Researcher: The target is an HTH merR-type domain-containing protein from Actinomycetes: MKIGELSRITGASPRSLRYYEQIGMISSVRQPNGYREYDESTAKVVDTIKSLLDLGFPSALIERVLPCTGEAGPLEGECSGIMARVTEIRDEMDDKARRLLKTRDMLTAFLNLPVS

The starting binder is a nanobody: QVQLQESGGGLVQPGGSLRLSCAASGFTFDSAVMSWVRQAPGEGREWVSIISKSSSFIYYARSVKGRFTIARDNVKNTLYLLMDSLKSDDTAVYYCARAPNVVQVRSDAAHWGQGTQVTVSS

A model of the two together, with the target as the first chain:
């Protein structure tokens, strides 16, 4: 499919799609007419890429994690270390969420201070 | 068009070494996940090794892990497979393959080269 069609069905902008290709998540083939052509399976992959980027995954980690979200196979031994790294990111995110809630509570307390 | 040309195959004795090369064109090589796939006579295709864009993600089939090394040169648009400690079971046609995306690395949608024959025989 062409970049315009991929953009329409995934909701990712053409600029985002070019970025995903630049960072190695998707790949196109140049047709004789100069257009980029993407495999039909790429739409699902783009949906996953968007979700992971929106969650704050660094692109370098996404590159290592995405093959582990697909079909099982002789590559499974390599995925166990990657899952440990994903757990670390989850724990870092939990830590950040707790600090944000604490900051919110401090702002609430500030708003309740008496005005002289 | 995607063009993938393998070279470096040949006849080698058990325990020997070979280096395969794959020259690539028709796509942005330095953004693609690349792999080596082999097919022995009368058998299905086996994904031997996979390497990501930056070489940050490298996989080997269990049968070759510790003996084979995949590498890429993103300046020369060339994929390599360094094969050490070769066994008769490694006899196959070896293909260079380009994946359409980082998830579909073992897909029928991959682009393939012509292959290079590796024969391990005493």
């Amino acid at each position: 499919m062409k970049i315009g069609e991929l953009s329409r069905i995934t909701g990712a902008s053409p600029r985002s799609l070019r970025y995903y290709e630049q960072i190695g998540m998707i790949s196109s083939v140049r047709q004789p007419n100069g257009y980029r052509e993407y495999d039909e399976s790429t739409a699902k992959v783009v949906d996953t890429i968007k979700s992971l980027l929106d969650l704050g995954f660094p692109s370098a980690l996404i590159e290592r994690v995405l093959p582990c979200t697909g079909e099982a196979g002789p590559l499974e031994g390599e995925c166990s270390g990657i899952m440990a790294r994903v757990t670390e990111i989850r724990d870092e995110m939990d830590d950040k969420a707790r600090r944000l809630l604490k900051t919110r509570d401090m702002l609430t307390a500030f708003l309740n201070l008496p005005v002289s | 068009q995607v063009q993938l040309q393998e070279s470096g195959g040949g006849l080698v004795q058990p325990g020997g070494s070979l280096r395969l090369s794959c020259a690539a064109s028709g796509f942005t090589f330095d953004s693609a996940v690349m792999s080596w796939v082999r097919q022995a006579p009368g058998e299905g295709r086996e994904w031997v090794s996979i390497i990501s864009k930056s070489s940050s993600f490298i996989y080997y089939a269990r049968s070759v892990k510790g003996r084979f090394t995949i590498a890429r040169d993103n300046v020369k648009n060339t994929l390599y497979l360094l094969m050490d400690s070769l066994k008769s079971d490694d006899t196959a046609v070896y293909y260079c393959a380009r994946a359409p995306n980082v998830v579909q690395v073992r897909s029928d949608a991959a682009h393939w080269g012509q292959g290079t024959q590796v024969t391990v025989s005493s």

With each chain numbered sequentially, how does it sit?

Modeller: Every structure and binding outcome here is computed, not measured. The binder's CDR3 lies centrally: P100 and V102 pair backbones with target S27 and M25, N101 hydrogen-bonds to target S41 and T42, and V103 rests against target V45 and L66. CDR1 meets target E21, while CDR2 reaches target E63, P67 and L75.

Researcher: The first candidate is S52T/Y59R, in CDR2. S52 hydrogen-bonds to target E63, and Y59 leans on target L75. Is that a gain or a loss for binding?

Modeller: A predicted gain, so this becomes the parent, the design later substitutions build on. T52 keeps the bond and adds packing against E63, while R59 touches target L75 and E78. Binder K53 and V103 gain bonds to the target backbone. Neither substitution can take the credit from this comparison.

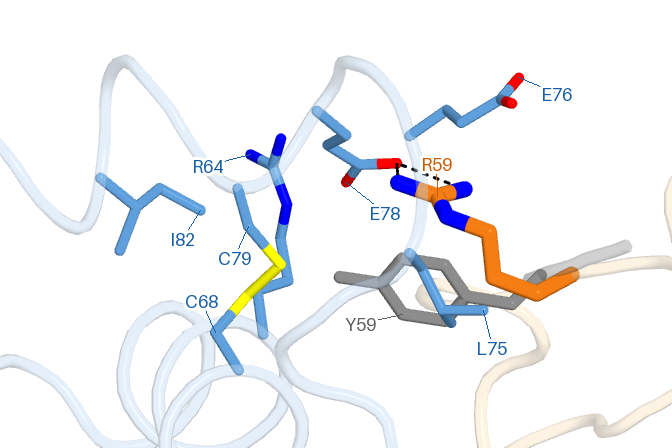
Y59R near target L75 and E78, with the old side chain gray, the new one orange and target residues blue. The close-ups each come from a single predicted structure, whose polar contacts are dashed; the discussion ignores those that don't recur across predictions.

Researcher: Can S56G/P100L out-bind the parent? S56 in CDR2 bonds to target E63, and P100 pairs with target S27 and touches target D39.

Modeller: No, it is predicted to fall short, with no reliable placement on the target. Losing the serine hydroxyl or proline's backbone restraint could be responsible.

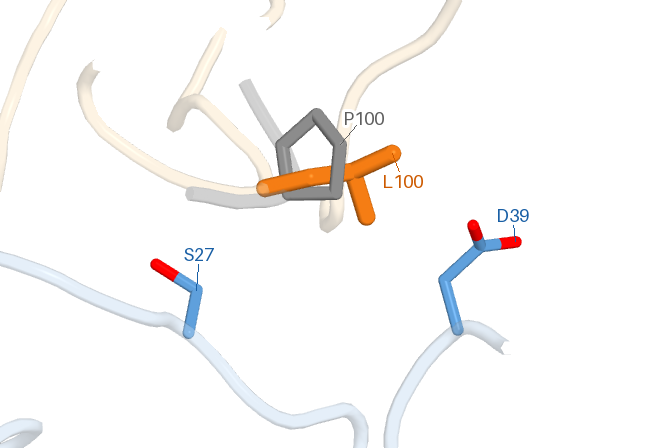
P100L beside target S27 and D39.

Researcher: Binder V103 contacts target V45 and L66 and now pairs backbones with target E71. Does V103A make the binder stickier?

Modeller: No, far less sticky in the prediction, and its position becomes uncertain. Alanine can still make backbone bonds, so the likely cost is the pair of methyl groups that filled this hydrophobic patch.

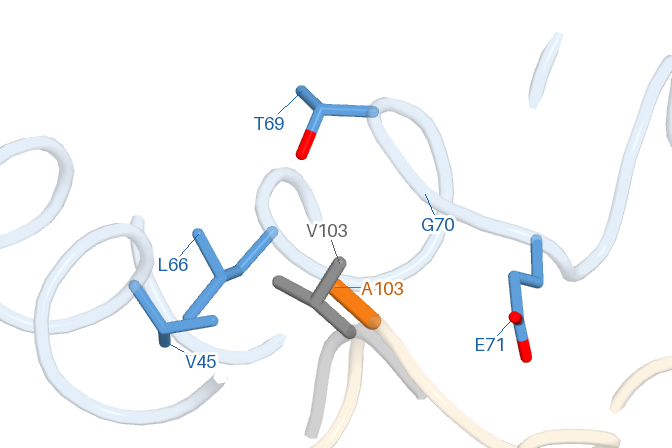
V103A with target V45, L66 and E71.

Researcher: In CDR3, R106 and S107 both hydrogen-bond to target E71, and R106 also lies against it. Does R106S/S107T render the binder less effective?

Modeller: Yes, predicted binding is much poorer, and no dependable pose emerges. Serine lacks arginine's reach and positive charge beside that glutamate, though threonine's branching might also disturb the loop.

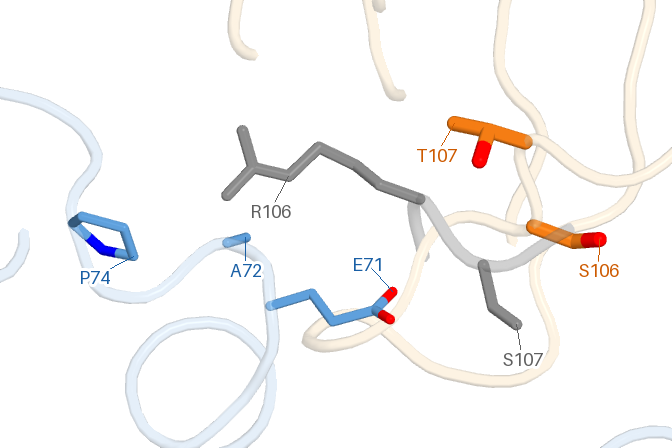
R106S/S107T laid onto the parent's pose, near target E71, A72 and P74.

Researcher: S31 in CDR1 bonds to the backbone of target E21, and R98 in CDR3 bonds to target S27. Is S31G/R98G a gain or a loss?

Modeller: A large predicted loss, leaving the binding arrangement unresolved. Both side chains disappear and glycine may loosen both loops, so either position could be the cause.

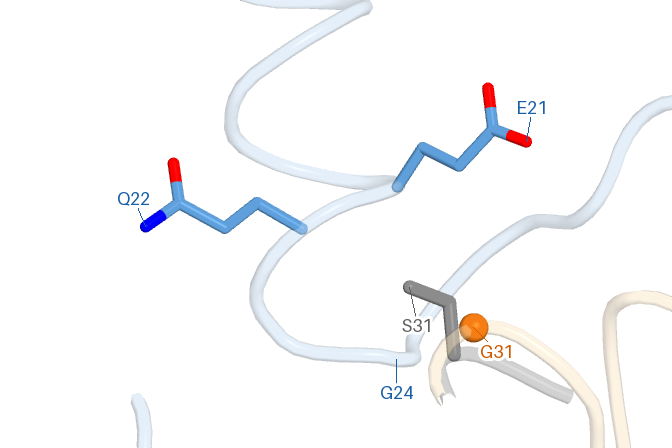
S31G overlaid on the parent's pose, beside target E21 and Q22.

Researcher: G26 in CDR1 pairs backbones with target R30. K53 in CDR2 bonds to the backbone of target Q22 and lies along target Q22, I23 and G24. Can G26V/K53N out-bind the parent?

Modeller: No, the prediction is a tie, and the parent stays. V26 only grazes target V29 and R30, while N53 keeps the Q22 bond and G24 contact. The R30 pairing and lysine's length appear dispensable.

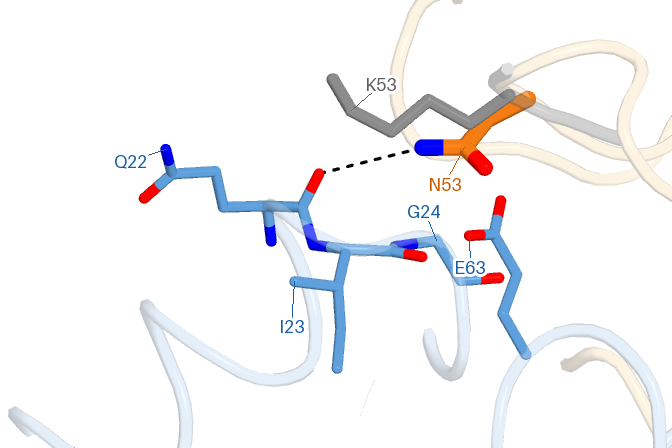
K53N with target Q22, I23 and G24.

Researcher: In CDR3, V105 touches target A72 and bonds through its backbone to target E71, while H111 just brushes target V29. Does V105K/H111I make the binder stickier?

Modeller: No, it is modelled as much less sticky, without a trustworthy pose. A long, charged lysine may fit poorly in valine's place, although H111 could matter for loop shape.

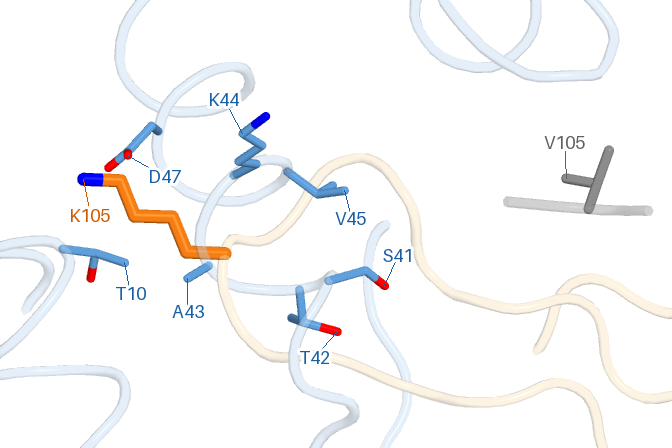
V105K placed on the parent's pose, near target S41, T42 and V45.

Researcher: Does R98Y/V105F make binding less effective? It replaces the arginine bonded to target S27 and the valine against target A72.

Modeller: Yes, less effective by prediction, and the new contacts cannot be read reliably. Aromatic rings may crowd CDR3, or tyrosine may fail to reproduce arginine's hydrogen bond.

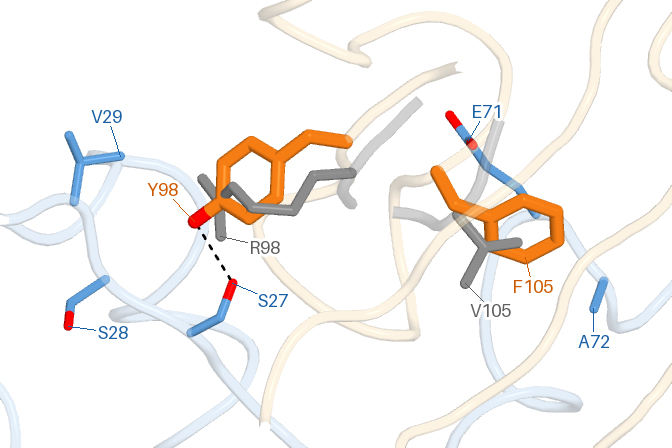
R98Y/V105F with target S27, V29, E71 and A72.

Researcher: F57 in CDR2 lies against target P67, C68 and A72. Would you call F57G a gain or a loss?

Modeller: A large loss in computed binding, with no settled pose. Removing the ring probably leaves this mostly nonpolar surface uncovered, and glycine may make the loop floppier too.

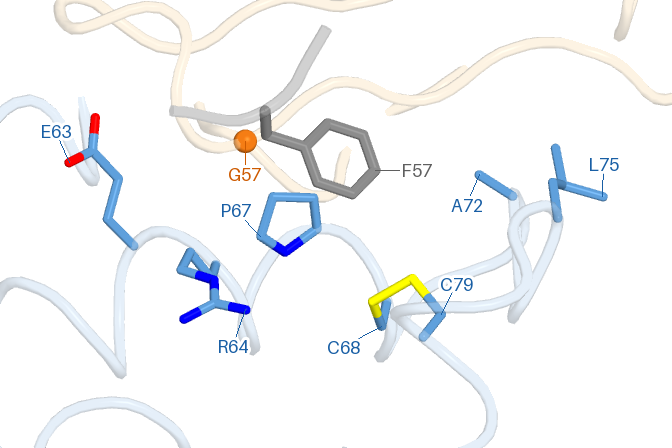
F57G beside target P67, C68 and A72.

Researcher: Can S56N out-bind the parent, given that the serine hydrogen-bonds to target E63?

Modeller: No, it is expected to tie and is not carried forward. N56 keeps that bond and rests against target E63 and R64, while binder F57 reaches target C79. Either small polar side chain seems adequate, and the extra contacts bring no evident benefit.

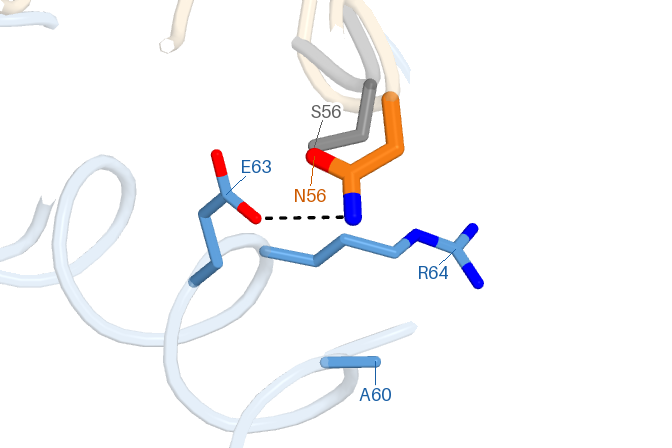
S56N with target A60, E63 and R64.

Researcher: S54 in CDR2 scarcely reaches target E63, whereas F57 covers the patch around target P67. Does S54R/F57M make the binder stickier?

Modeller: No, about equally sticky as modelled, so the parent stands. R54 skims target I23 and E63, M57 lies against target R64, and binder I50 meets target L75. CDR3 loses some contacts with target E71 and A72. Unlike glycine, methionine may retain enough hydrophobic bulk, though R54 could be compensating.

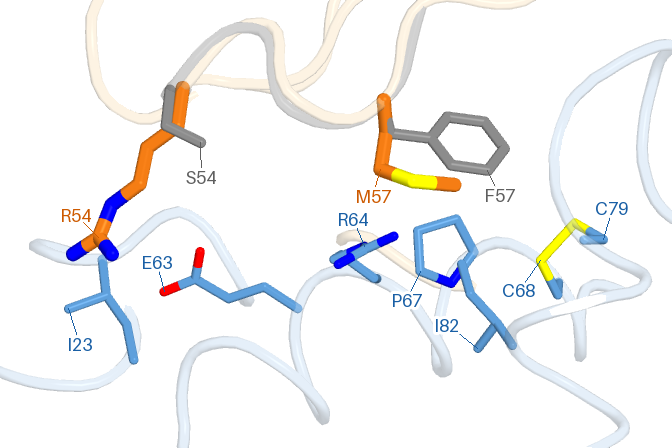
S54R/F57M among target I23, E63, R64 and P67.

Researcher: A109 in CDR3 makes only glancing contact with target D39. Does A109Y render the binder less effective?

Modeller: Yes, far less effective in the prediction, with no convincing placement. So faint a contact does not explain that. Perhaps tyrosine has no room there, or it reshapes CDR3.

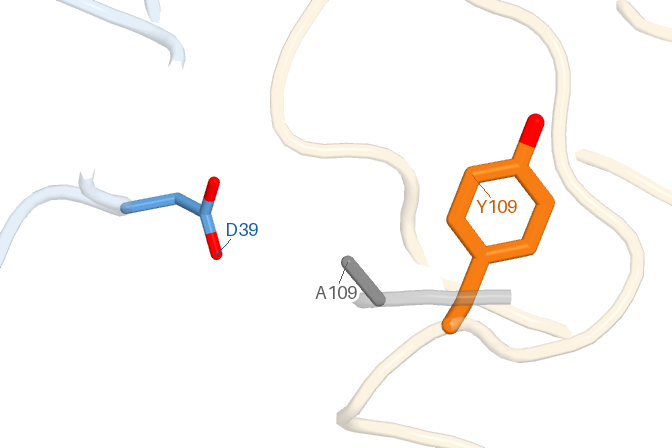
A109Y beside target D39.

Researcher: S31G/R98S again replaces the residues bonded to target E21 and S27. Is it a gain or a loss?

Modeller: A large predicted loss, and the pose is again uncertain. Serine at 98 may be too short to stand in for arginine, but both this pair and S31G/R98G contain S31G, which could account for both results.

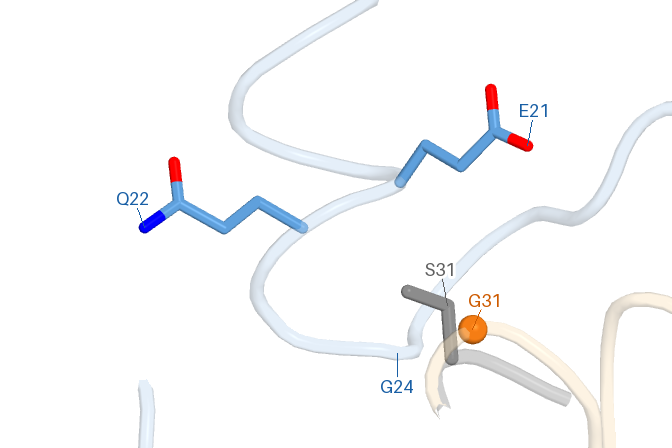
S31G superimposed on the parent's pose, with target E21, Q22 and G24.

Researcher: Binder T52 bonds to and presses against target E63, and R59 touches target L75 and E78. Can T52N/R59H out-bind the parent?

Modeller: No, its computed binding falls far short, with no clear docking position. Asparagine may misplace the hydrogen bond, or the shorter, mostly neutral histidine may suit its surroundings poorly.

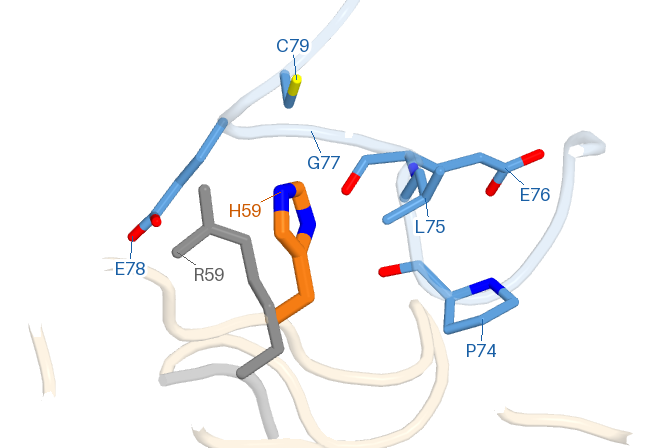
R59H near target L75, E76 and E78.

Researcher: S31T/T52S adds a methyl group at the contact with target E21 and removes one at target E63. Is the binder stickier?

Modeller: No, it is predicted to be far less sticky, and its contacts are unresolved. T31 might crowd the target backbone, while S52 probably gives up threonine's packing. This pair cannot separate those effects.

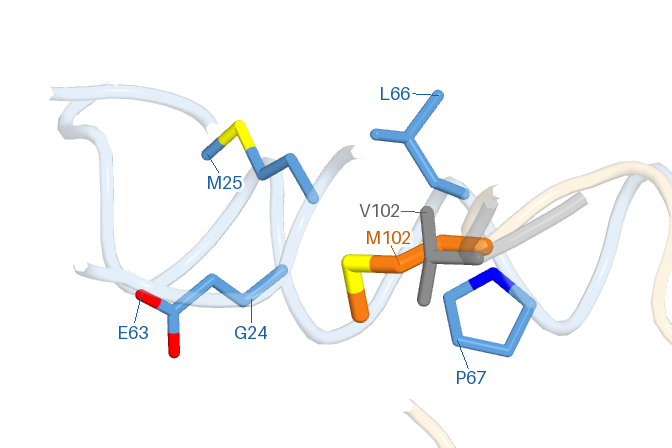
V102M and target M25, L66 and P67.

Researcher: Binder V102 pairs backbones with target M25 and nestles among target M25, L66 and P67, while S54 only brushes target E63. Does S54H/V102M, which precedes S31T/T52S in the series and shares its parent, render the binder less effective?

Modeller: Yes, predicted binding is weaker, with no reliable pose. Methionine may be too long for the space that valine fills, though a cost from histidine cannot be excluded.

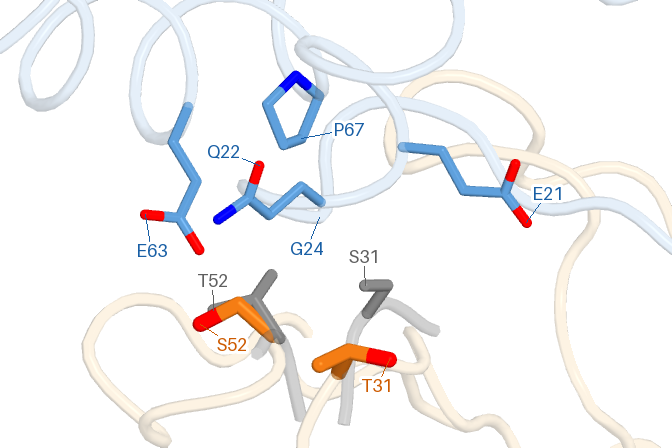
S31T/T52S with target E21, Q22 and E63.

Researcher: Q104 in CDR3 rests against target S41. Is Q104R a gain or a loss?

Modeller: A large computed loss, without a credible bound arrangement. The old contact alone does not explain it. Arginine's length or charge may upset the loop, despite the acidic target D39 and E71 nearby.

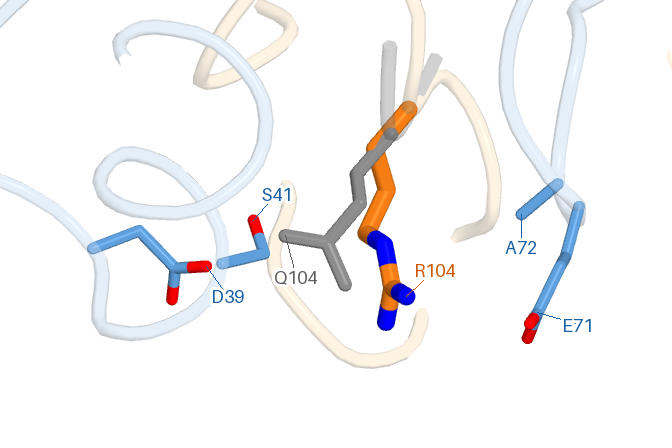
Q104R near target D39, S41 and E71.

Researcher: R59Y restores the starting tyrosine where arginine touches target L75 and E78. Can it out-bind the parent?

Modeller: Yes, by a wide predicted margin, and it becomes the parent. Y59 lies against target L75, joined by binder I50. Binder F57 reaches target E78, and R106 bonds to the backbone of target A72. Binder W47 leaves L75, and V103 and V105 lose their bonds to target E71. An aromatic ring probably suits that leucine better than a charged side chain does.

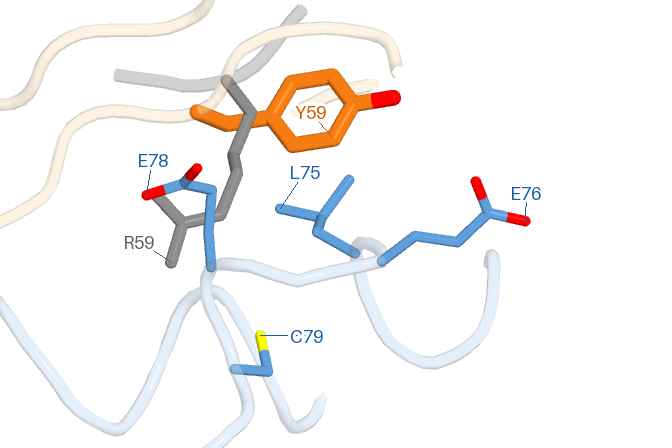
R59Y beside target L75, E78 and C79.

Researcher: In this parent, P100 still meets target S27 and D39, and V105 now touches target P67. Does P100L/V105I make the binder stickier?

Modeller: No, much less sticky by prediction, with no firm placement. Both candidates containing P100L lose, suggesting that proline holds the backbone ready for pairing, but neither isolates it, and isoleucine adds bulk too.

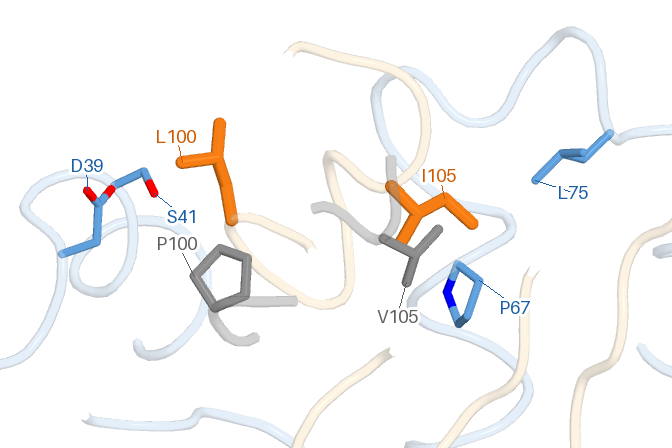
P100L/V105I with target D39, S41 and P67.

Researcher: Which design ranks best overall?

Modeller: The one from the R59Y candidate: QVQLQESGGGLVQPGGSLRLSCAASGFTFDSAVMSWVRQAPGEGREWVSIITKSSSFIYYARSVKGRFTIARDNVKNTLYLLMDSLKSDDTAVYYCARAPNVVQVRSDAAHWGQGTQVTVSS

Its predicted binding is far better than the start's, with moderate confidence in the interface. Only S52T separates the two, which isolates its benefit. Threonine's methyl group plausibly steadies CDR2 against target E63, where binder T52, K53, S54 and S56 now all make hydrogen bonds.

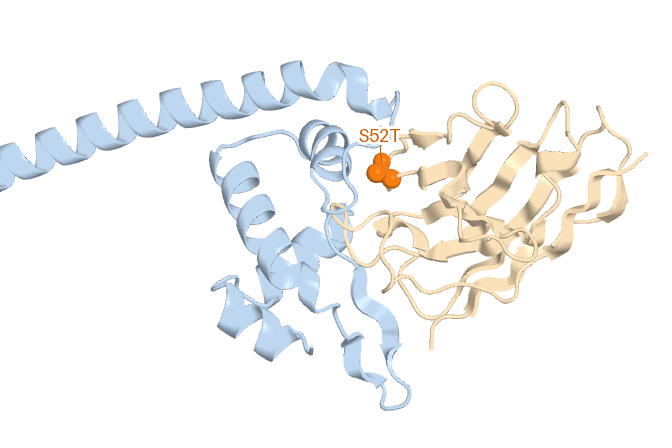
The whole final complex, with the target pale blue, the binder pale orange and the S52T side chain as orange spheres.

Researcher: What does this target want from a binder?

Modeller: The predictions favor small hydrogen-bonding side chains around target E63: threonine at binder 52, and serine or asparagine at 56. They favor hydrophobic bulk at binder 57, near target P67, and tyrosine over arginine at 59, against target L75. In CDR3, they favor valine at 103 for target V45 and L66, with Q104 and A109 retained. Paired substitutions suggest, less firmly, keeping binder S31, R98, P100, V102, V105 and R106, while positions 26, 53 and 54 show some tolerance. The clearest things to avoid are stripping side-chain bulk from binder 57 or 103, and introducing arginine at 104 or tyrosine at 109.